User: What is the target, and where does the binder sit?

Advisor: It is N-acetylglutamate synthase from Anaerolineales, possibly just one domain. The site spans a helical region bearing Trp32, Leu39 and Tyr50, and strands and loops bearing Val71, Glu117, Asp141 and Asp143.

User: Here are the sequences.

Target: MNPDKEIRFLPFQAEDQAAVKALILAGLAGHWGTLDLSLNPDLNDIGRSYAGAYFLVAWQGQTVVGTGALVPLSADTAQIVRMSVAAGLRRKGIGGQILARLCDHARLNGLQKIILETTATWQDVIEFYQTHGFRITHYQDGDAYFVLALSA

Starting minibinder, with 94 residues: MEKEDFETREEYYAYLYFFQRAARLQERLQAALKRGVRDYDRIEELFEALFERIEEARRYVPGPDSEEYREYARRLRKAEDLYAEFQAERAADQ

This is the structural model for those sequences.
Amino acid sequence: MNPDKEIRFLPFQAEDQAAVKALILAGLAGHWGTLDLSLNPDLNDIGRSYAGAYFLVAWQGQTVVGTGALVPLSADTAQIVRMSVAAGLRRKGIGGQILARLCDHARLNGLQKIILETTATWQDVIEFYQTHGFRITHYQDGDAYFVLALSA
Amino acid sequence: MEKEDFETREEYYAYLYFFQRAARLQERLQAALKRGVRDYDRIEELFEALFERIEEARRYVPGPDSEEYREYARRLRKAEDLYAEFQAERAADQ
Repeated sequence: MNPDKEIRFLPFQAEDQAAVKALILAGLAGHWGTLDLSLNPDLNDIGRSYAGAYFLVAWQGQTVVGTGALVPLSADTAQIVRMSVAAGLRRKGIGGQILARLCDHARLNGLQKIILETTATWQDVIEFYQTHGFRITHYQDGDAYFVLALSA
Repeated sequence: MEKEDFETREEYYAYLYFFQRAARLQERLQAALKRGVRDYDRIEELFEALFERIEEARRYVPGPDSEEYREYARRLRKAEDLYAEFQAERAADQ
């Protein structure tokens, strides 16, 4: 295996800040056609904002190619936020590998379920989560709401 | 979160959750206004939902001396400005 081609999954570290923020903002700009930094203040200091949470970064060589975060909301429930994959590397399984690791982390910490939300019209994203066992619970205000029950 | 106005990590994560929900709806509205409004009644409903989400998020915002309160206040002001922009566009189309 060529190490420079292998995808490595590592928890966020302070030196990753600029590269991780840039990847996530590029995805938001692509989705919305505009970018409003004031609506995403958690990205200004990811280490502080996600302290105690599990923020995972995917690397190909020295390039950040994906992210995802698992944030506890209660003793039995966590939310997935900030899922992102570099535009040129989608459909290569990186998103699925991030998601699997977040779910494994949730199981290891005794959580009972994971929730998340995404835009209701983003069919590829909806299908991605459904393929990984997430079920839509409802729609509200343009978002689809999902749950994954974790094994007891 | 040392010296934060939140007593627990769970309180901070609730704040983050509700703020991100409000932010996502506001991004959707900003994009809709940029593209040109096609259904004014629908966009009005989404603004009502946005202000409800902002008010919901307020419950988790620490006191007025916190950075989180300043972020909340900036968010609210931007939402109000966006709504005023929408109202002006609606009036011009009558």

How should I read the results?

Advisor: All structures and binding effects here are computed predictions rather than laboratory measurements. Each round mutates the reference, the best design so far. Mutated residues belong to the binder, and the partners they touch belong to the target.

User: Glu27, in the binder's first helix, rests against Trp32 and Leu39 and hydrogen-bonds to Asn40. True or false: Glu27Gln would boost affinity.

Advisor: True, predicted affinity rises, and this becomes the reference. Gln27 keeps both hydrophobic neighbors but loses the Asn40 bond. Shedding a negative charge near the target's Asp36 may explain the gain.

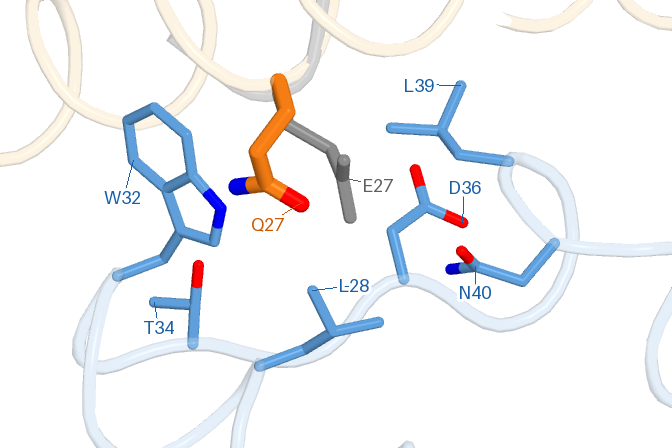
Glu27Gln near Trp32, Leu39 and Asn40, with the old side chain gray, the new one orange and target residues blue. Here and below, any dashes link polar atoms that lie close in one sampled model; the text counts only contacts that most of the models share.

User: Also in helix 1, Arg9 touches Gly52. Arg28 contacts Trp32, forms a salt bridge with Asp143, and hydrogen-bonds to Thr119 and the backbone of Asp141 and Gly142. True or false: Arg9His with Arg28Lys would favor binding.

Advisor: False; the pair is predicted to disfavor it. His9 meets Ala51, while Lys28 keeps the salt bridge without those hydrogen bonds. Charge alone may not replace arginine's branched tip, though either mutation could be responsible.

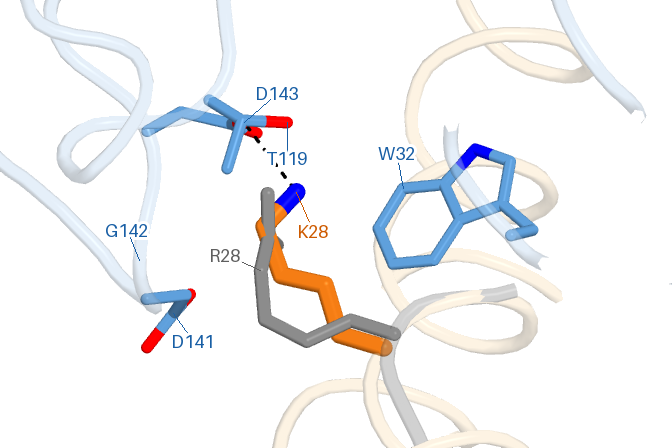
Arg28Lys beside Trp32, Thr119 and Asp143.

User: Arg21, in helix 1, grazes Glu117 and Tyr145, and Gln27 lies against Trp32 and Leu39. Would Arg21Val with Gln27Trp outcompete the reference?

Advisor: No, it is predicted to lose. Val21 stays peripheral, and Trp27 adds contacts with Leu28, Leu35 and Asn40. The binder's Leu16 and Tyr17 lose Tyr50 and Leu73, so the bulky ring may shift the helix.

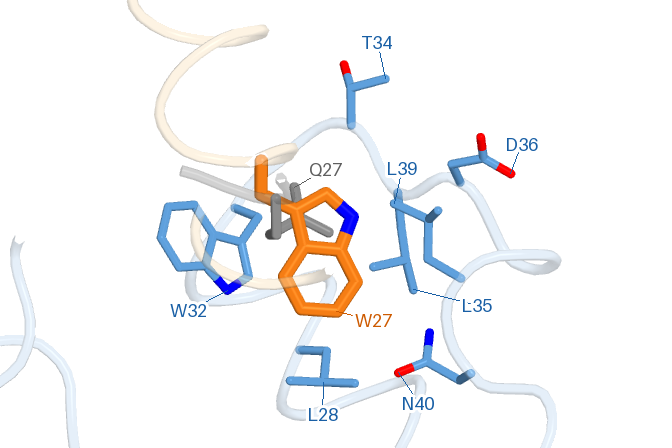
Gln27Trp among Leu28, Trp32, Leu35 and Leu39.

User: Arg28 ties into Thr119 and the stretch from Asp141 to Asp143. True or false: Arg28Glu alone would raise affinity.

Advisor: False; predicted affinity falls sharply. Glu28 retains only Trp32. A carboxylate cannot donate arginine's hydrogen bonds and probably repels the nearby aspartates.

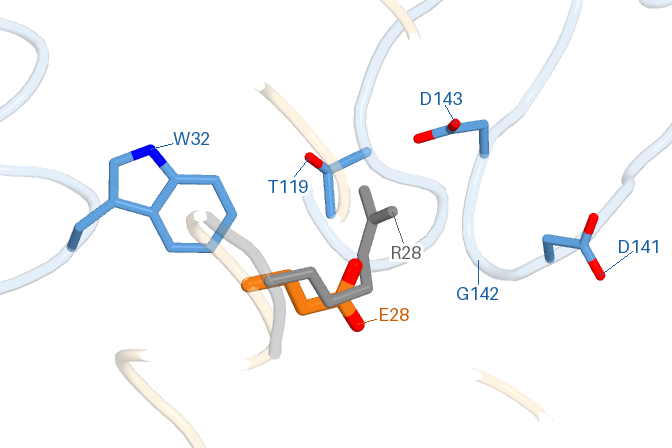
Arg28Glu near Trp32, Asp141 and Asp143.

User: Tyr13, in helix 1, hydrogen-bonds to the backbone from Ala51 to Ala53 and covers Val71 and Pro72. Gln27 touches Trp32 and Leu39. True or false: Tyr13Val with Gln27Tyr would favor binding.

Advisor: False; modelled binding weakens. Tyr27 gains hydrogen bonds to Asn40 and the Asp36 backbone, but Val13 only skims its patch. Losing the ring at 13, crowding at 27, or both could account for it.

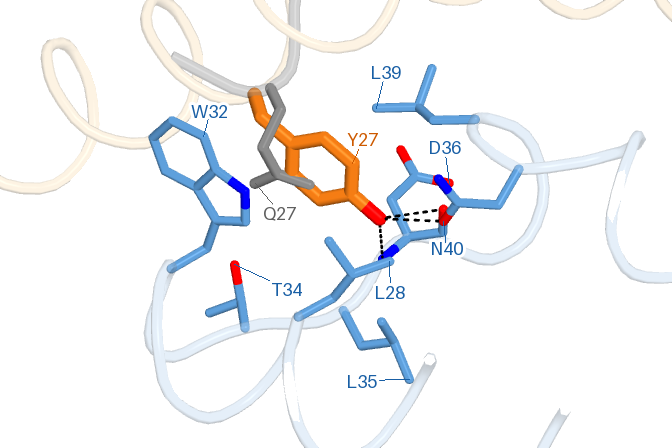
Gln27Tyr near Trp32, Asp36, Leu39 and Asn40.

User: Arg24, in helix 1, forms salt bridges with Glu117 and Asp143, and Arg53, in helix 2, with Asp141. Would Arg24Leu with Arg53His beat the reference?

Advisor: No, it is expected to lose by a wide margin. Both replacements make only glancing contact. The binder's Arg21 picks up Asp143, apparently too little to make up for the lost charge pairing.

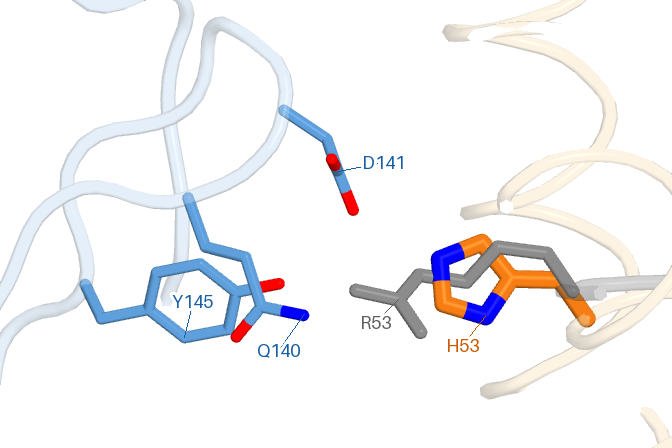
Arg53His near Gln140, Asp141 and Tyr145.

User: Leu16, in helix 1, leans on Tyr50, and Arg28 holds Thr119 and the Asp141 loop. True or false: Leu16Ser with Arg28Leu would increase affinity.

Advisor: False; computed affinity drops. Ser16 has no lasting partner, and Leu28 keeps only Trp32. Lost hydrophobic contact and lost polar bonds could each contribute.

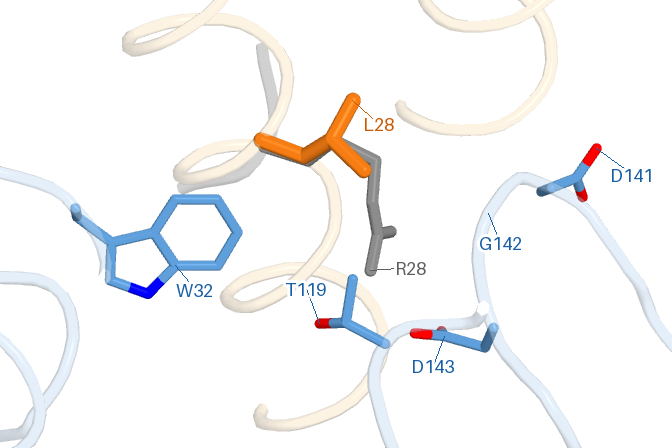
Arg28Leu beside Trp32, Thr119 and Asp143.

User: Arg21 brushes Glu117 and Tyr145, while Arg24 pairs with Glu117 and Asp143. True or false: Arg21His with Arg24Gly would favor binding.

Advisor: False; the prediction strongly disfavors it. His21 hydrogen-bonds to Glu117 and meets Tyr145, but Gly24 loses hold of the target. The missing salt bridges are the likely cost, and glycine may also loosen the helix.

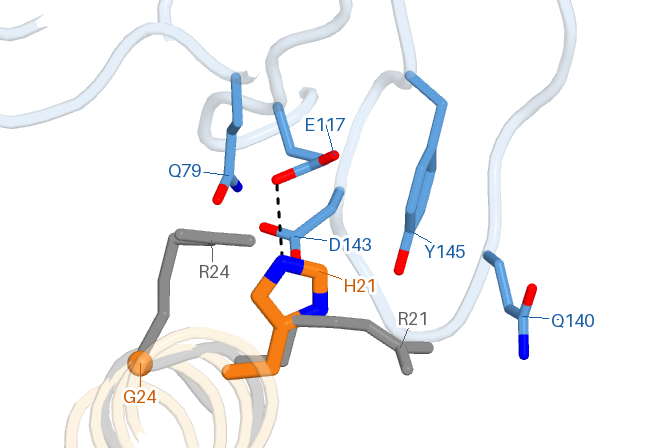
Arg21His and Arg24Gly near Glu117, Asp143 and Tyr145.

User: Arg9 sits against Gly52, and Arg24 bridges Glu117 and Asp143. Would Arg9Met with Arg24Tyr outcompete the reference?

Advisor: No, it would plausibly lose. Met9 just reaches Ala51, and Tyr24 just reaches Glu117. A neutral ring seems a poor substitute for a cation between two acids, although Met9 may share the blame.

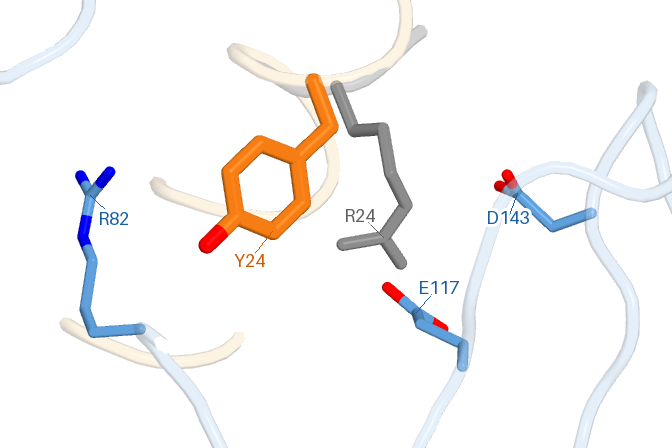
Arg24Tyr near Arg82, Glu117 and Asp143.

User: Further along helix 1, Gln26 touches Leu39 and Lys34 touches Thr34. True or false: Gln26Asn with Lys34Glu would boost affinity.

Advisor: False; predicted affinity stays about level. Asn26 still reaches Leu39, and Glu34 loosely meets the target's Thr34. Neither old residue had a salt bridge to lose, which may explain the tolerance.

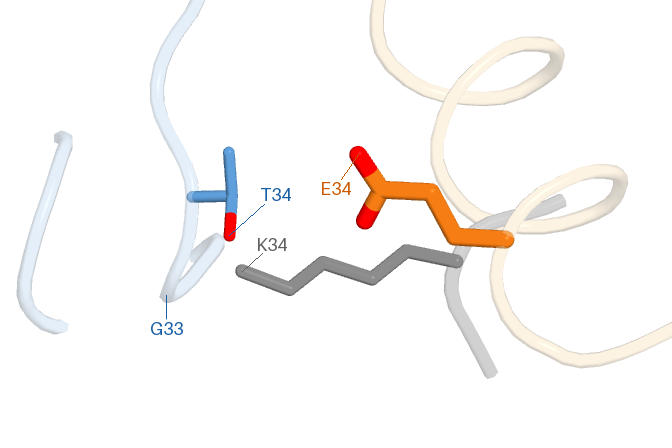
Lys34Glu beside the target's Gly33 and Thr34.

User: Arg24 pairs with Glu117 and Asp143, and Gln26 rests on Leu39. True or false: Arg24Glu with Gln26Glu would favor binding.

Advisor: False; modelled binding is much weaker. Glu26 keeps Leu39, but Glu24 puts a negative charge beside Asp143. Attraction has probably turned into repulsion.

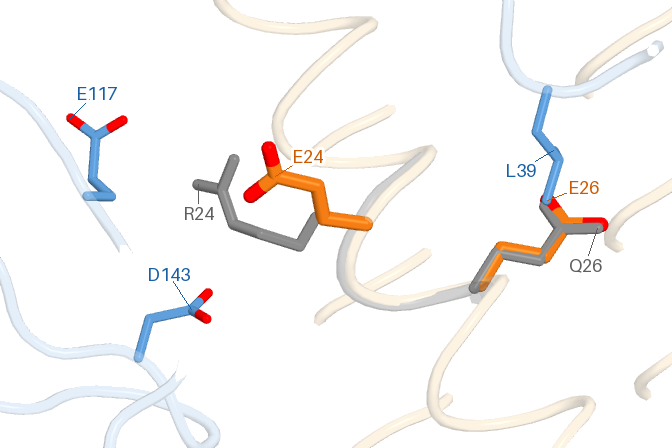
Arg24Glu and Gln26Glu with Leu39, Glu117 and Asp143.

User: Tyr13 bonds to the backbone around Gly52 and covers Val71 and Pro72. Arg28 engages Trp32, Thr119 and the Asp141 loop. Would Tyr13Phe with Arg28Gln beat the reference?

Advisor: Plausibly not; they look evenly matched. Phe13 keeps the ring contacts, suggesting the hydroxyl is dispensable. Gln28 keeps just a bond to the Asp141 backbone, while the binder's Arg9 gains backbone bonds to Arg48 and Ser49. These may compensate, but the contacts do not fully explain why losing Arg28 is tolerated here.

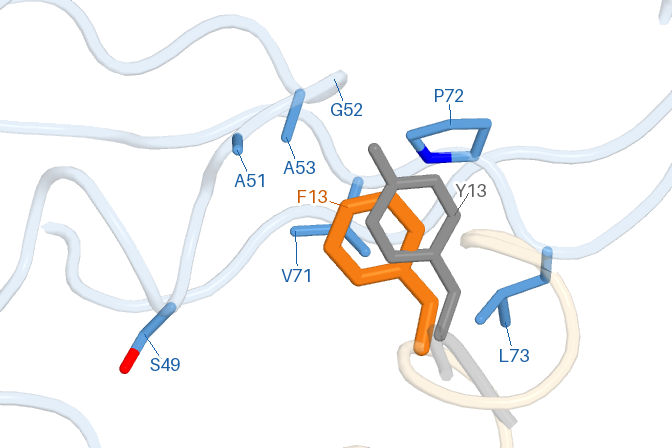
Tyr13Phe against Gly52, Ala53, Val71 and Pro72.

User: Lys3, in the binder's opening loop, grazes Ala51. True or false: Lys3Met would raise affinity.

Advisor: False; computed affinity is about the same. Met3 finds no consistent partner, and there was probably little to lose.

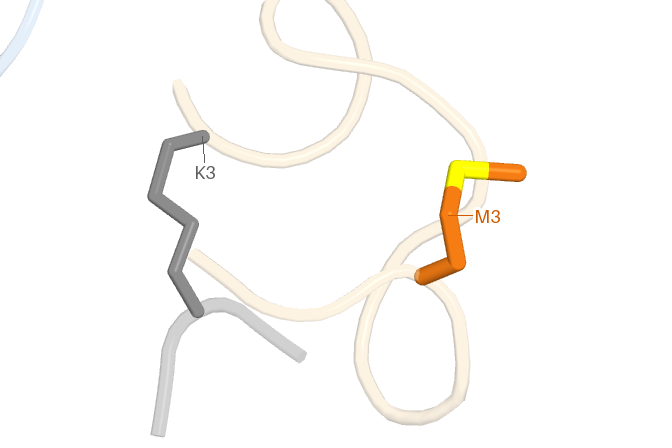
Lys3Met, with the old binder laid onto the new pose and no target residue close enough to draw.

User: Glu10, in helix 1, has no regular partner, and Arg21 skims Glu117 and Tyr145. True or false: Glu10Thr with Arg21Glu would favor binding.

Advisor: False; predicted binding is essentially unaffected. Thr10 brushes Leu73. Glu21 sits near the like-charged Glu117 but hydrogen-bonds to Tyr145, and these effects may cancel.

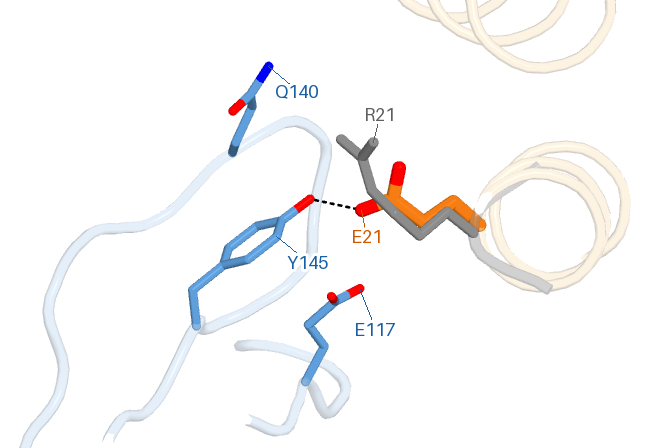
Arg21Glu near Glu117, Gln140 and Tyr145.

User: Glu2, in the opening loop, makes no lasting contact, and Ala31, in helix 1, touches Trp32. Would Glu2Pro with Ala31Ser outcompete the reference?

Advisor: Yes, plausibly it would, and it becomes the new reference. Pro2 settles against Arg48, Ser31 lightly meets Trp32 and Thr34, and the binder's Tyr17 gains a hydrogen bond to Glu117. Proline may steady the loop, but neither mutation can be credited alone.

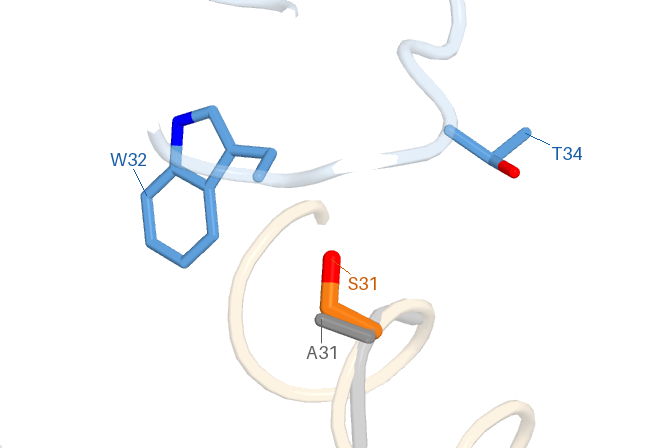
Ala31Ser beside Trp32 and Thr34.

User: Met1, at the start of that loop, touches Arg48, and Glu71, in helix 3, touches Pro41. True or false: Met1Ser with Glu71His would boost affinity.

Advisor: True, predicted affinity goes up, and both mutations join the reference. Each keeps its partner, while the binder's Ser31 gains a bond to the Trp32 backbone and Phe19 meets Leu39. Removing an acid near this acidic target may help, though the direct contacts offer no clear explanation.

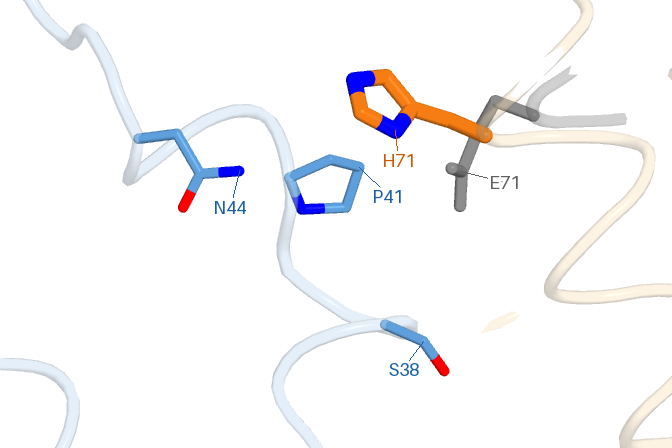
Glu71His near Ser38, Pro41 and Asn44.

User: Arg35, in helix 1, has no stable hold on the target. True or false: Arg35Ala would favor binding.

Advisor: False; modelled binding hardly changes, so the reference stays. Ala35 has no partner either, suggesting this position lies outside the interface.

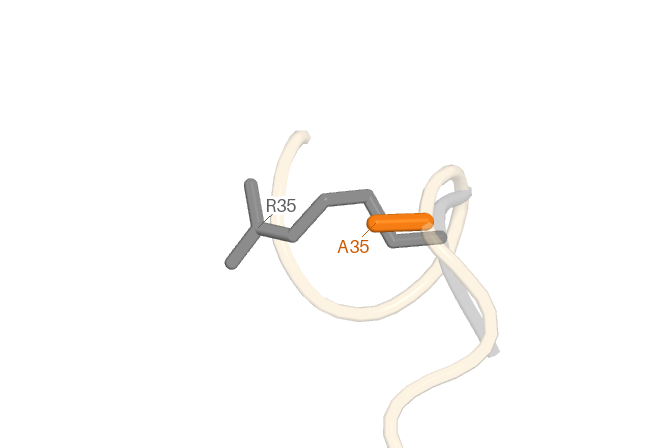
Arg35Ala, with no target residue close enough to draw.

User: Which design is best overall?

Advisor: The one carrying Met1Ser, Glu2Pro, Glu27Gln, Ala31Ser and Glu71His. It is predicted to bind far better than the start, with a confidently modelled interface.

Its sequence is: SPKEDFETREEYYAYLYFFQRAARLQQRLQSALKRGVRDYDRIEELFEALFERIEEARRYVPGPDSEEYRHYARRLRKAEDLYAEFQAERAADQ

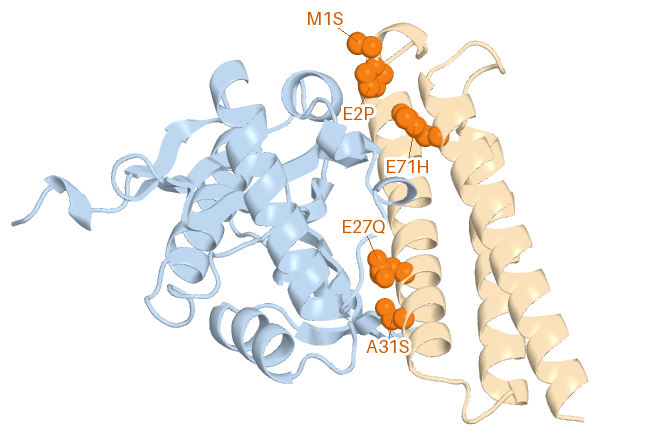
The final complex, with the target pale blue, the binder pale orange and the side chains changed from the start as orange spheres.

User: What does this target want from a binder?

Advisor: The predictions favor a first helix that presents positive charge to Glu117, Asp141 and Asp143, through the binder's Arg24 and Arg28, supported by Arg53 from helix 2. Every variant lacking Arg24 fares worse, though each carries a second mutation. At 28, glutamine is tolerated alongside Phe13.

They also favor keeping an aromatic ring at binder position 13 over Val71 and Pro72, leucine at 16 against Tyr50, and a neutral, modestly sized glutamine at 27 beside Trp32 and Leu39. Ser1, Pro2, Ser31 and His71 are favored in the pairs tried, while binder positions 3, 10, 21, 26, 34 and 35 appear more forgiving.

The predictions argue against acids at 24 or 28, and more tentatively against bulky rings at 27 or small side chains at 13 and 16.